Interviewer: The target is a bacterial NIPSNAP domain-containing protein.

Target sequence: MSAEVKTLDELAVGRTVELKIYQVKDGRWSEFLRCWRAVAALRQAAGFCIDFAVADVPGRRFIWAVSTASDFTEENVKYLSGDDRRAANVISDFIERFEIPKVIEIPIAPKNDGRP

Starting minibinder: MELEKLPISLELKDGSEVEVIGIPVKELDDGKVVYGAELYHPKYNSTLVLHVKIPKSEVNGRVTVDSNVDDIFDKVLKSLSSLDGVEDVEPSF

Computed backbone of the complex, before any changes:
């Protein structure tokens, strides 16, 4: 299995991930993180995987990604239809602006292929 | 037997249309189905989710939105107020 990427072919078959980039309001990190943990718990309860979550403290950005083994769009619209999820929309009070694109995962070739 | 996906045309205030695929979420007692759809806007690099109610007998959905797509994103980004013409709109947080 080659580690090299055939650029367009890999983009066509790569796993879809929803990337989330939030600009957090000045001075509101603690409130944002409390609300984010509630959103993250709801995402996991709905069957999504949280692929990573990072805080860019100097830039006041929170960046995270979710995925699912199922059809993302189907699971996402069902997830967002729930009353508990709508109540978690309070997180928006602490977000100055956001971007939420669909992105394609680019696999990283394993460094060691000699596993037992 | 199962509810199927439904193509939905969102007719915007400026006369343009946005085509989305409605995914059935639940059937209501009044003979309507709640459909959810994702809407992506390249200018804002963002995904929104819309929910609309459409009578079960429709072979395709048509929803008039009393806003432009830019207005939808502006409202979501600034106030998160409900949009006229749709049941719910929210970012895919």
């Amino acid at each position: 299995m080659s580690a090299e990427v055939k650029t367009l072919d890999e983009l066509a078959v790569g796993r879809t991930v929803e990337l989330k980039i939030y600009q957090v309001k000045d001075g509101r990190w603690s409130e944002f993180l409390r609300c984010w943990r509630a959103v993250a718990a709801l995402r996991q309860a709905a069957g999504f995987c949280i692929d990573f979550a990072v805080a860019d403290v100097p830039g006041r950005r929170f960046i995270w990604a979710v995925s699912t083994a199922s059809d993302f769009t189907e699971e996402n619209v069902k997830y967002l239809s729930g009353d508990d999820r709508r109540a978690a929309n309070v997180i928006s009070d602490f977000i100055e602006r956001f971007e939420i694109p669909k992105v394609i995962e680019i696999p990283i070739a394993p460094k060691n292929d000699g596993r037992p | 037997m199962e509810l199927e996906k439904l193509p939905i045309s969102l007719e915007l205030k400026d006369g343009s249309e946005v085509e989305v695929i409605g995914i059935p979420v639940k059937e209501l007692d009044d003979g309507k189905v709640v459909y959810g759809a994702e809407l992506y806007h390249p200018k804002y690099n963002s995904t929104l989710v819309l929910h609309v109610k459409i009578p079960k007998s429709e072979v395709n959905g048509r929803v008039t939105v009393d806003s432009n797509v830019d207005d939808i994103f502006d409202k979501v980004l600034k106030s998160l107020s409900s949009l006229d013409g749709v049941e719910d709109v929210e970012p895919s947080f």

Designer: All structures and binding outcomes here are computed predictions, not laboratory measurements.

Interviewer: Is the L77F+S92W candidate going to bind the target worse?

Designer: Yes, far worse, by prediction. The binder's helix residue L77 rests against target F98, a contact phenylalanine fails to hold. Binder S92, in a loop, hydrogen-bonds to target E18, R43, N76 and K20. Tryptophan gives those up and lies against target L80, R85, R86 and N89. Either substitution could be responsible.

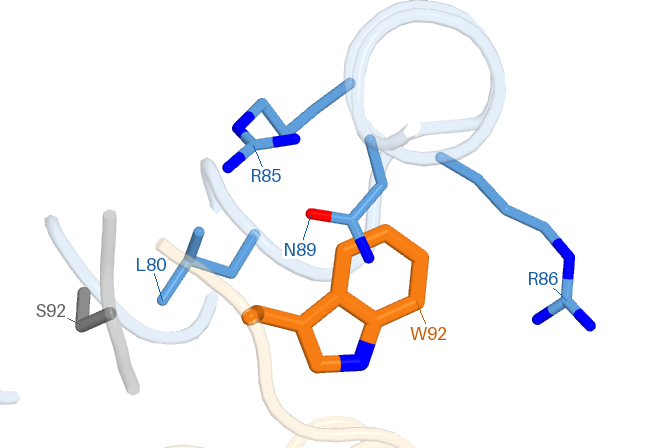
S92W with target L80, R85, R86 and N89, the old binder overlaid on the new pose; close-ups show old side chains gray, new ones orange and target residues blue. These views use one predicted model apiece and draw its polar contacts as dashes; some don't hold up in repeat predictions, and the text doesn't count them.

Interviewer: Is E90I an upgrade?

Designer: No, more of a predicted sidegrade. On its binder strand, E90 touches target L80 and hydrogen-bonds to N89. Isoleucine keeps the first contact and trades the bond for contact with target R86, so that bond seems dispensable.

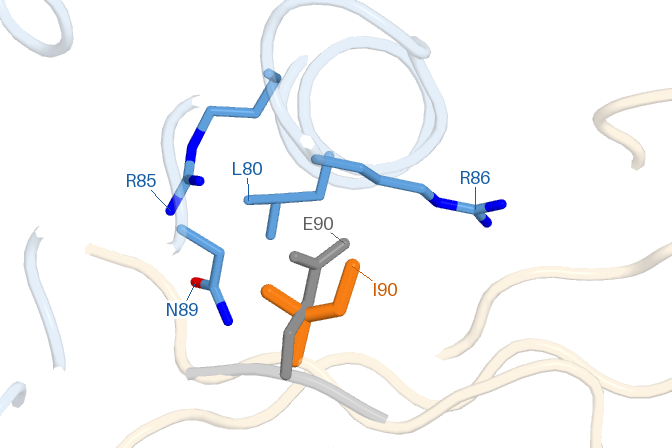
E90I with target L80, R85, R86 and N89.

Interviewer: If you tried E38V+S92L, what outcome would you anticipate?

Designer: A steep predicted decline, with no reliable placement of the binder. Its strand residue E38 normally hydrogen-bonds to target T73 and N76 and forms a salt bridge with K102. Both substitutions replace polar side chains with hydrocarbon, plausibly leaving target groups without partners, but their effects can't be separated.

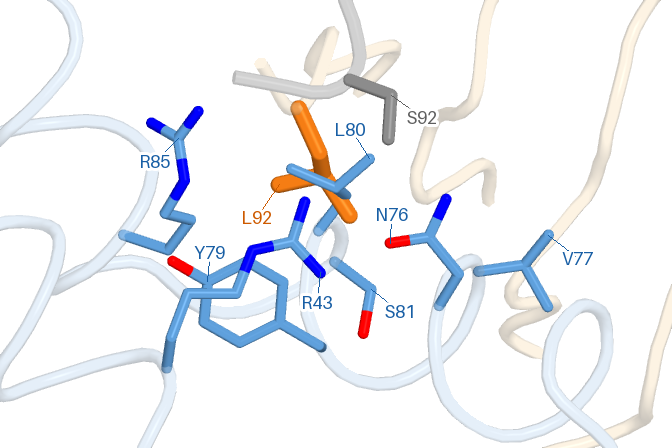
S92L overlaid on the earlier pose, with target R43, N76, V77, Y79, L80, S81 and R85.

Interviewer: Is E38D+L80T worth synthesizing if my goal is tighter binding?

Designer: Probably not; predicted binding looks unchanged. The shorter aspartate keeps the links to target T73 and K102, losing the N76 bond but also an unfavorable approach to negatively charged E18. In a binder loop, T80 loses leucine's contact with target S92. The starting design remains the template.

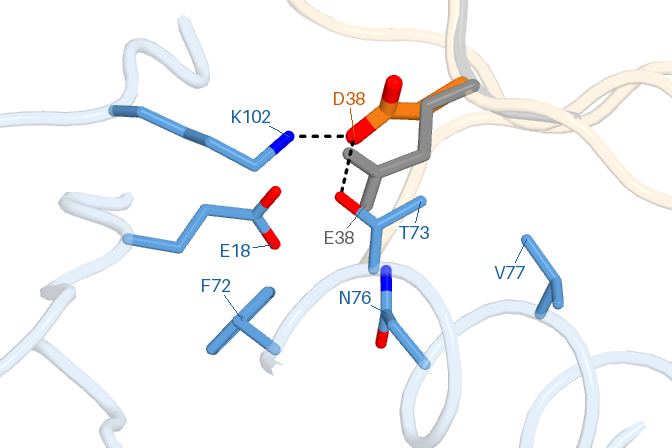
E38D with target E18, F72, T73, N76, V77 and K102.

Interviewer: Will the V25L candidate bind worse?

Designer: Yes, it is predicted to be much worse. The binder's strand residue V25 sits against K78 on a target helix, whereas leucine meets S81 instead. Binder K5, I23 and N45 lose interactions with target E74, T73 and E99, although E90 and F93 gain some. I infer that the longer side chain shifts how the binder sits.

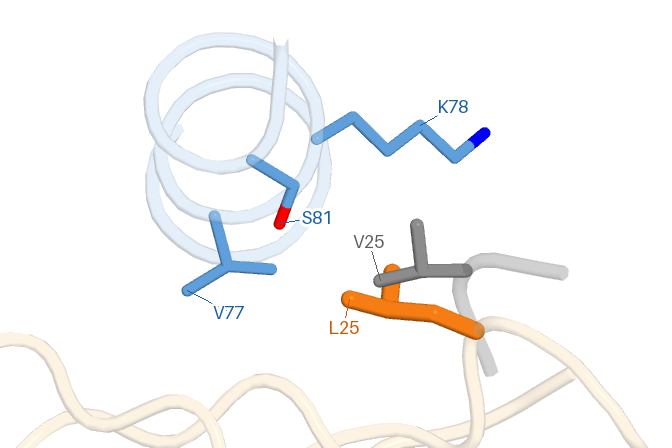
V25L with target V77, K78 and S81.

Interviewer: Would G36V+D88Q be an upgrade?

Designer: No, a large predicted downgrade. Both are binder strand positions. G36 only grazes target V77; valine presses against it, while binder V49 loses its own contact there. Glutamine drops D88's salt bridge to target R86. Crowding at 36 is plausible, though the pair doesn't isolate it.

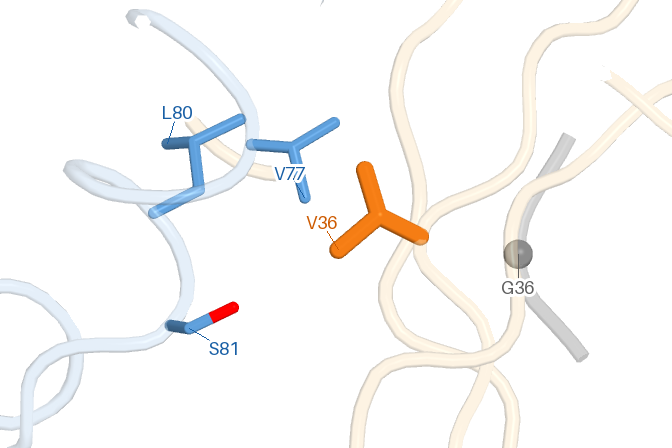
G36V with target V77, L80 and S81, the old binder overlaid on the new pose.

Interviewer: What would you anticipate from L77F alone?

Designer: A sharp decline in predicted binding. Leucine's contact with target F98 gives way to a complex that can't be modelled with confidence. This substitution is therefore damaging even without S92W, perhaps because a rigid ring fits poorly between the binder helix and F98.

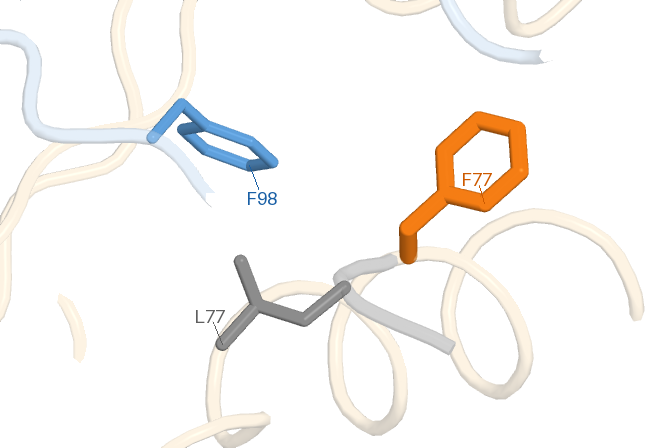
L77F overlaid on the earlier pose, with target F98.

Interviewer: Is G36A+N45I worth making for tighter binding?

Designer: No, it is expected to bind far worse. Binder N45 hydrogen-bonds to target E99, touches P101 and pairs its backbone with I100, as neighboring strands do. Isoleucine merely brushes P101. Binder A36 skims target V77 and S81, and binder H51 loses its hold on both. Two patches suffer, so the blame is uncertain.

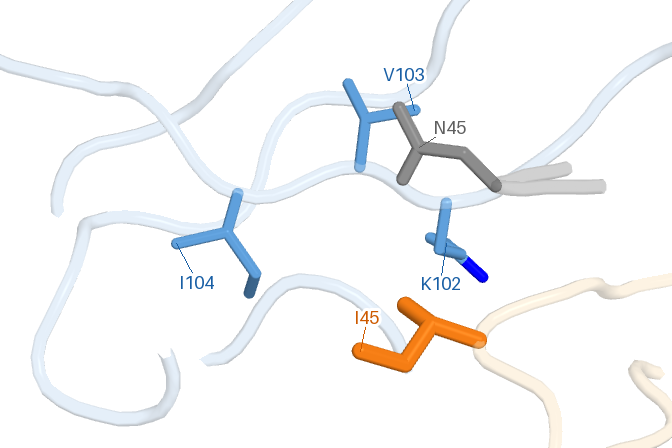
N45I with target K102, V103 and I104, the old binder overlaid on the new pose.

Interviewer: Is K5N+L80Y going to bind worse?

Designer: No, about equally in the prediction. The binder's loop residue K5 gives up a salt bridge to target E74, and Y80 lacks leucine's contact with target S92. Neither finds a lasting replacement, which suggests those interactions contribute little.

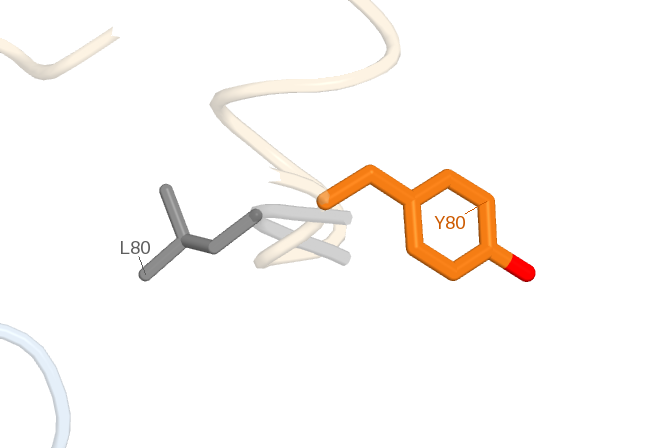
L80Y, the old binder overlaid on the new pose, with no target residue near enough to draw.

Interviewer: Does D88T count as an upgrade?

Designer: No, it is modelled as a sidegrade. Threonine's hydroxyl can still engage target R86, replacing the salt bridge with a hydrogen bond. Binder position 88 apparently needs no charge, which adds to my suspicion of G36V in the earlier pair.

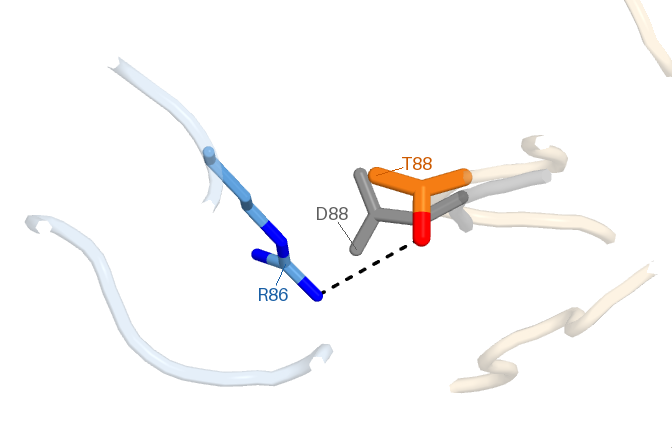
D88T with target R86.

Interviewer: What outcome would you expect from S92I?

Designer: A predicted decline. Isoleucine keeps the backbone bond to target K20 and touches E18, N76 and L80, but can't reproduce serine's hydrogen bonds to E18, R43 and N76. Binder H51 also loses its contacts with target V77, L80 and S81. A new salt bridge from binder E90 to target R86 doesn't compensate. This polar site seems to suit a small hydroxyl group.

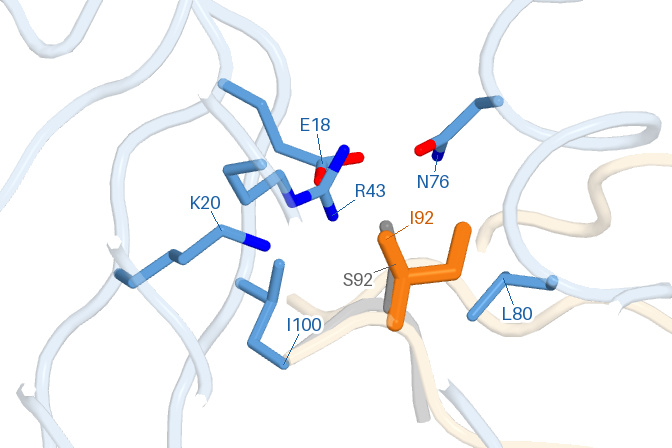
S92I with target E18, K20, R43, N76, L80 and I100.

Interviewer: Should I synthesize K5H+L80M for tighter binding?

Designer: Probably not; computed binding is about the same. Binder H5 hardly reaches target E74, M80 makes no consistent contact, and binder H51 gains a hydrogen bond to target R86. Again, positions 5 and 80 look tolerant.

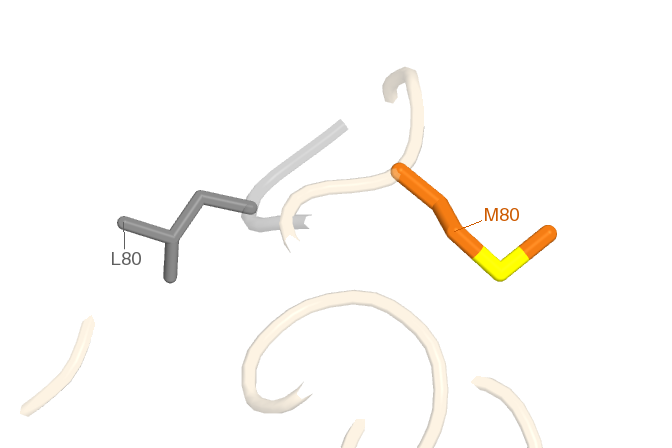
L80M, the old binder overlaid on the new pose, with no target residue near enough to draw.

Interviewer: Does A37G+P91Y bind worse?

Designer: No, the two are predicted to bind about equally. Both positions lie on binder strands. Glycine, like alanine, only grazes target V77. Tyrosine takes over proline's contact with target F98, while binder S46 loses its own. There seems to be room for a ring at 91, without evident benefit.

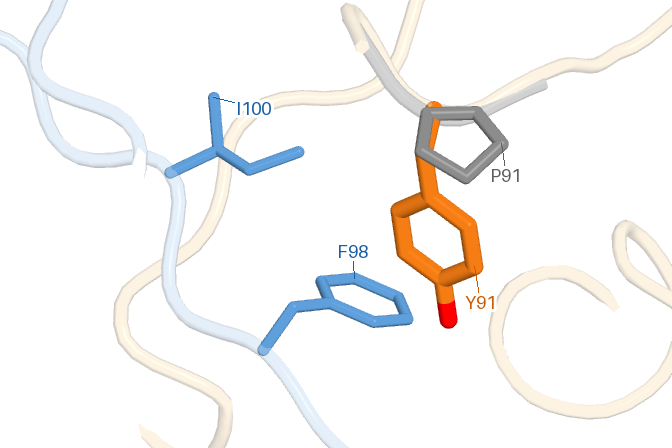
P91Y with target F98 and I100.

Interviewer: Is L77M an upgrade?

Designer: Yes, a predicted upgrade. Methionine still lies against target F98, and binder L80 now joins it there, although binder I23 loses contact with target T73. A flexible, unbranched hydrophobic chain may settle against that ring more easily than leucine or phenylalanine. This candidate becomes the template.

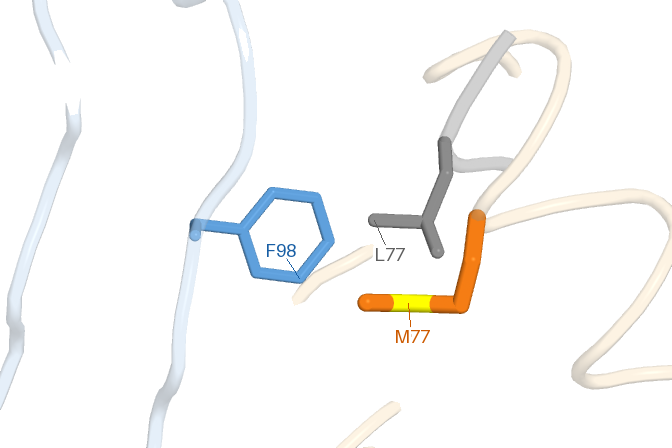
L77M with target F98.

Interviewer: On that template, what would you anticipate from G36A+S92I?

Designer: A large predicted decline, leaving no trustworthy binding pose. Isoleucine removes the hydroxyl that serves target E18, R43 and N76, and alanine adds a methyl group near target V77. S92I alone does less harm on the starting design, which casts suspicion on G36A, though the templates differ.

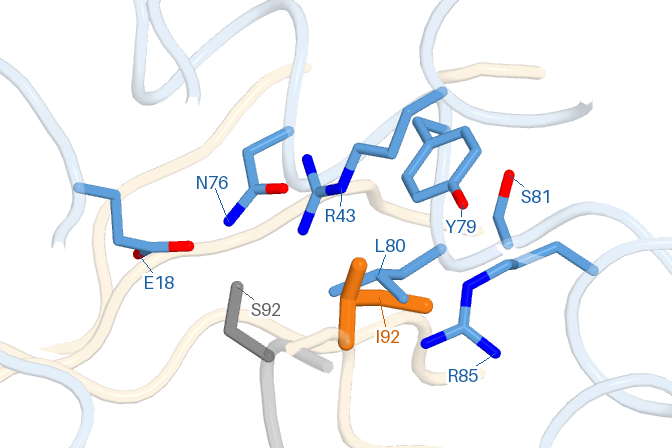
S92I overlaid on the earlier pose, with target E18, R43, N76, Y79, L80, S81 and R85.

Interviewer: Is M77Y+S92W worth synthesizing?

Designer: No, it is predicted to bind worse. Tyrosine keeps contact with target F98, but binder S46 loses its interactions there. Tryptophan again abandons serine's hydrogen bonds, lying against target R86 and N89. Losing that polar network is a plausible cause, but tyrosine's share is unknown.

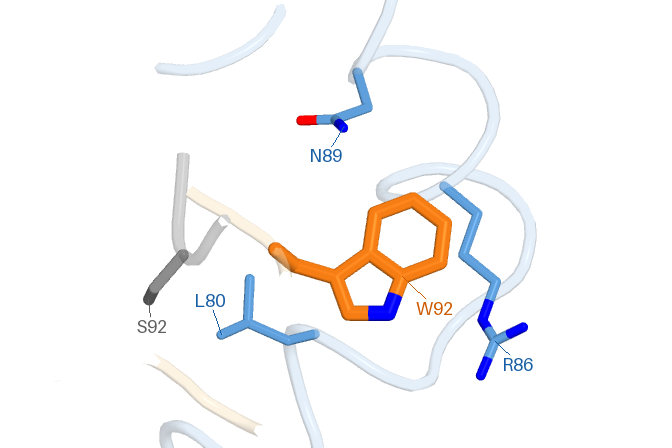
S92W with target L80, R86 and N89, the old binder overlaid on the new pose.

Interviewer: Will S81A bind worse?

Designer: No, about equally, as modelled. Neither serine nor alanine at this binder loop position keeps in touch with the target, so removing the hydroxyl has little to disturb at the interface.

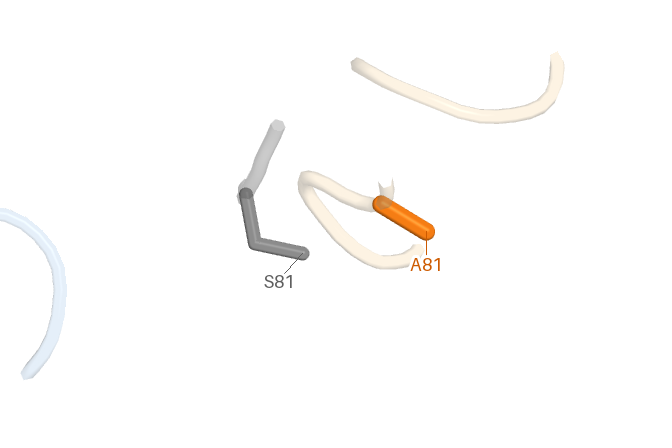
S81A, the old binder overlaid on the new pose, with no target residue near enough to draw.

Interviewer: Is E11P+I21V an upgrade?

Designer: Yes, by prediction it is. Neither binder strand position makes sustained contact with the target, before or after. Binder L80 gains contact with target E96, but the contacts don't really explain the improvement. A subtle adjustment of the binder's fold is possible, and neither substitution can take sole credit. Both join L77M in the template.

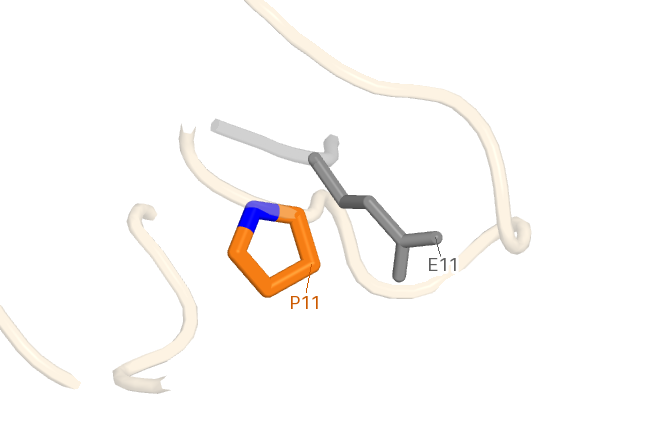
E11P, with no target residue near enough to draw.

Interviewer: If you tried L80P, what would you anticipate?

Designer: Essentially no change in predicted binding. Binder L80 now makes a backbone hydrogen bond to target S92 and touches E96 and F98. Proline loses E96 but keeps the rest, so this loop apparently accommodates its rigidity. The template keeps leucine.

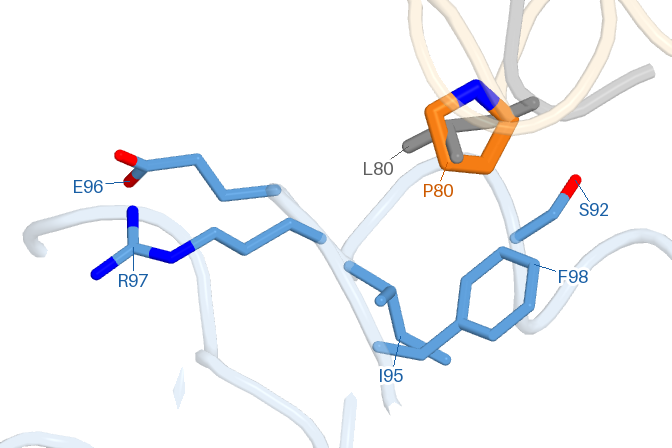
L80P with target S92, I95, E96, R97 and F98.

Interviewer: Which design is best overall?

Designer: The one carrying E11P+I21V+L77M. It is predicted to bind far better than the start, with a confidently modelled interface.

Final sequence: MELEKLPISLPLKDGSEVEVVGIPVKELDDGKVVYGAELYHPKYNSTLVLHVKIPKSEVNGRVTVDSNVDDIFDKVMKSLSSLDGVEDVEPSF

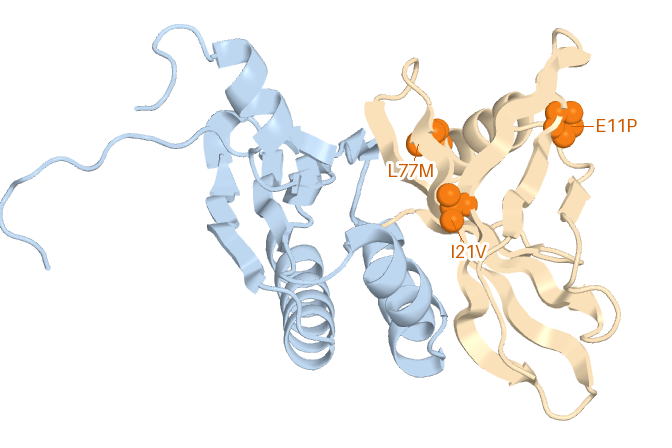
The final complex, target pale blue and binder pale orange, with side chains that differ from the start as orange spheres.

Interviewer: What does this target want from a binder?

Designer: The predictions favor a hydrophobic cluster around target F98, supplied by binder M77, V76, P91 and F93 in various designs, with methionine the best residue tried at 77. Alongside it, binder N45, S46 and T47 hydrogen-bond along the target strand around I100. They also favor a small polar serine at binder 92, facing target E18, R43 and N76, and an acidic residue at 38, facing target T73 and K102.

Against the target helix bearing V77 and K78, the predictions favor compact side chains: valine at binder 25 and probably glycine at 36, with I23, V49 and H51 completing that surface. Away from the interface, they favor P11 and V21 as a pair. Binder positions 5, 80, 81, 88 and 90 tolerate the replacements tried in the neutral candidates.

They argue against leucine at binder 25, phenylalanine at 77 and bulky hydrophobic residues at 92. Enlarging G36, or making E38 or N45 hydrophobic, also looks risky, although that evidence comes only from paired substitutions.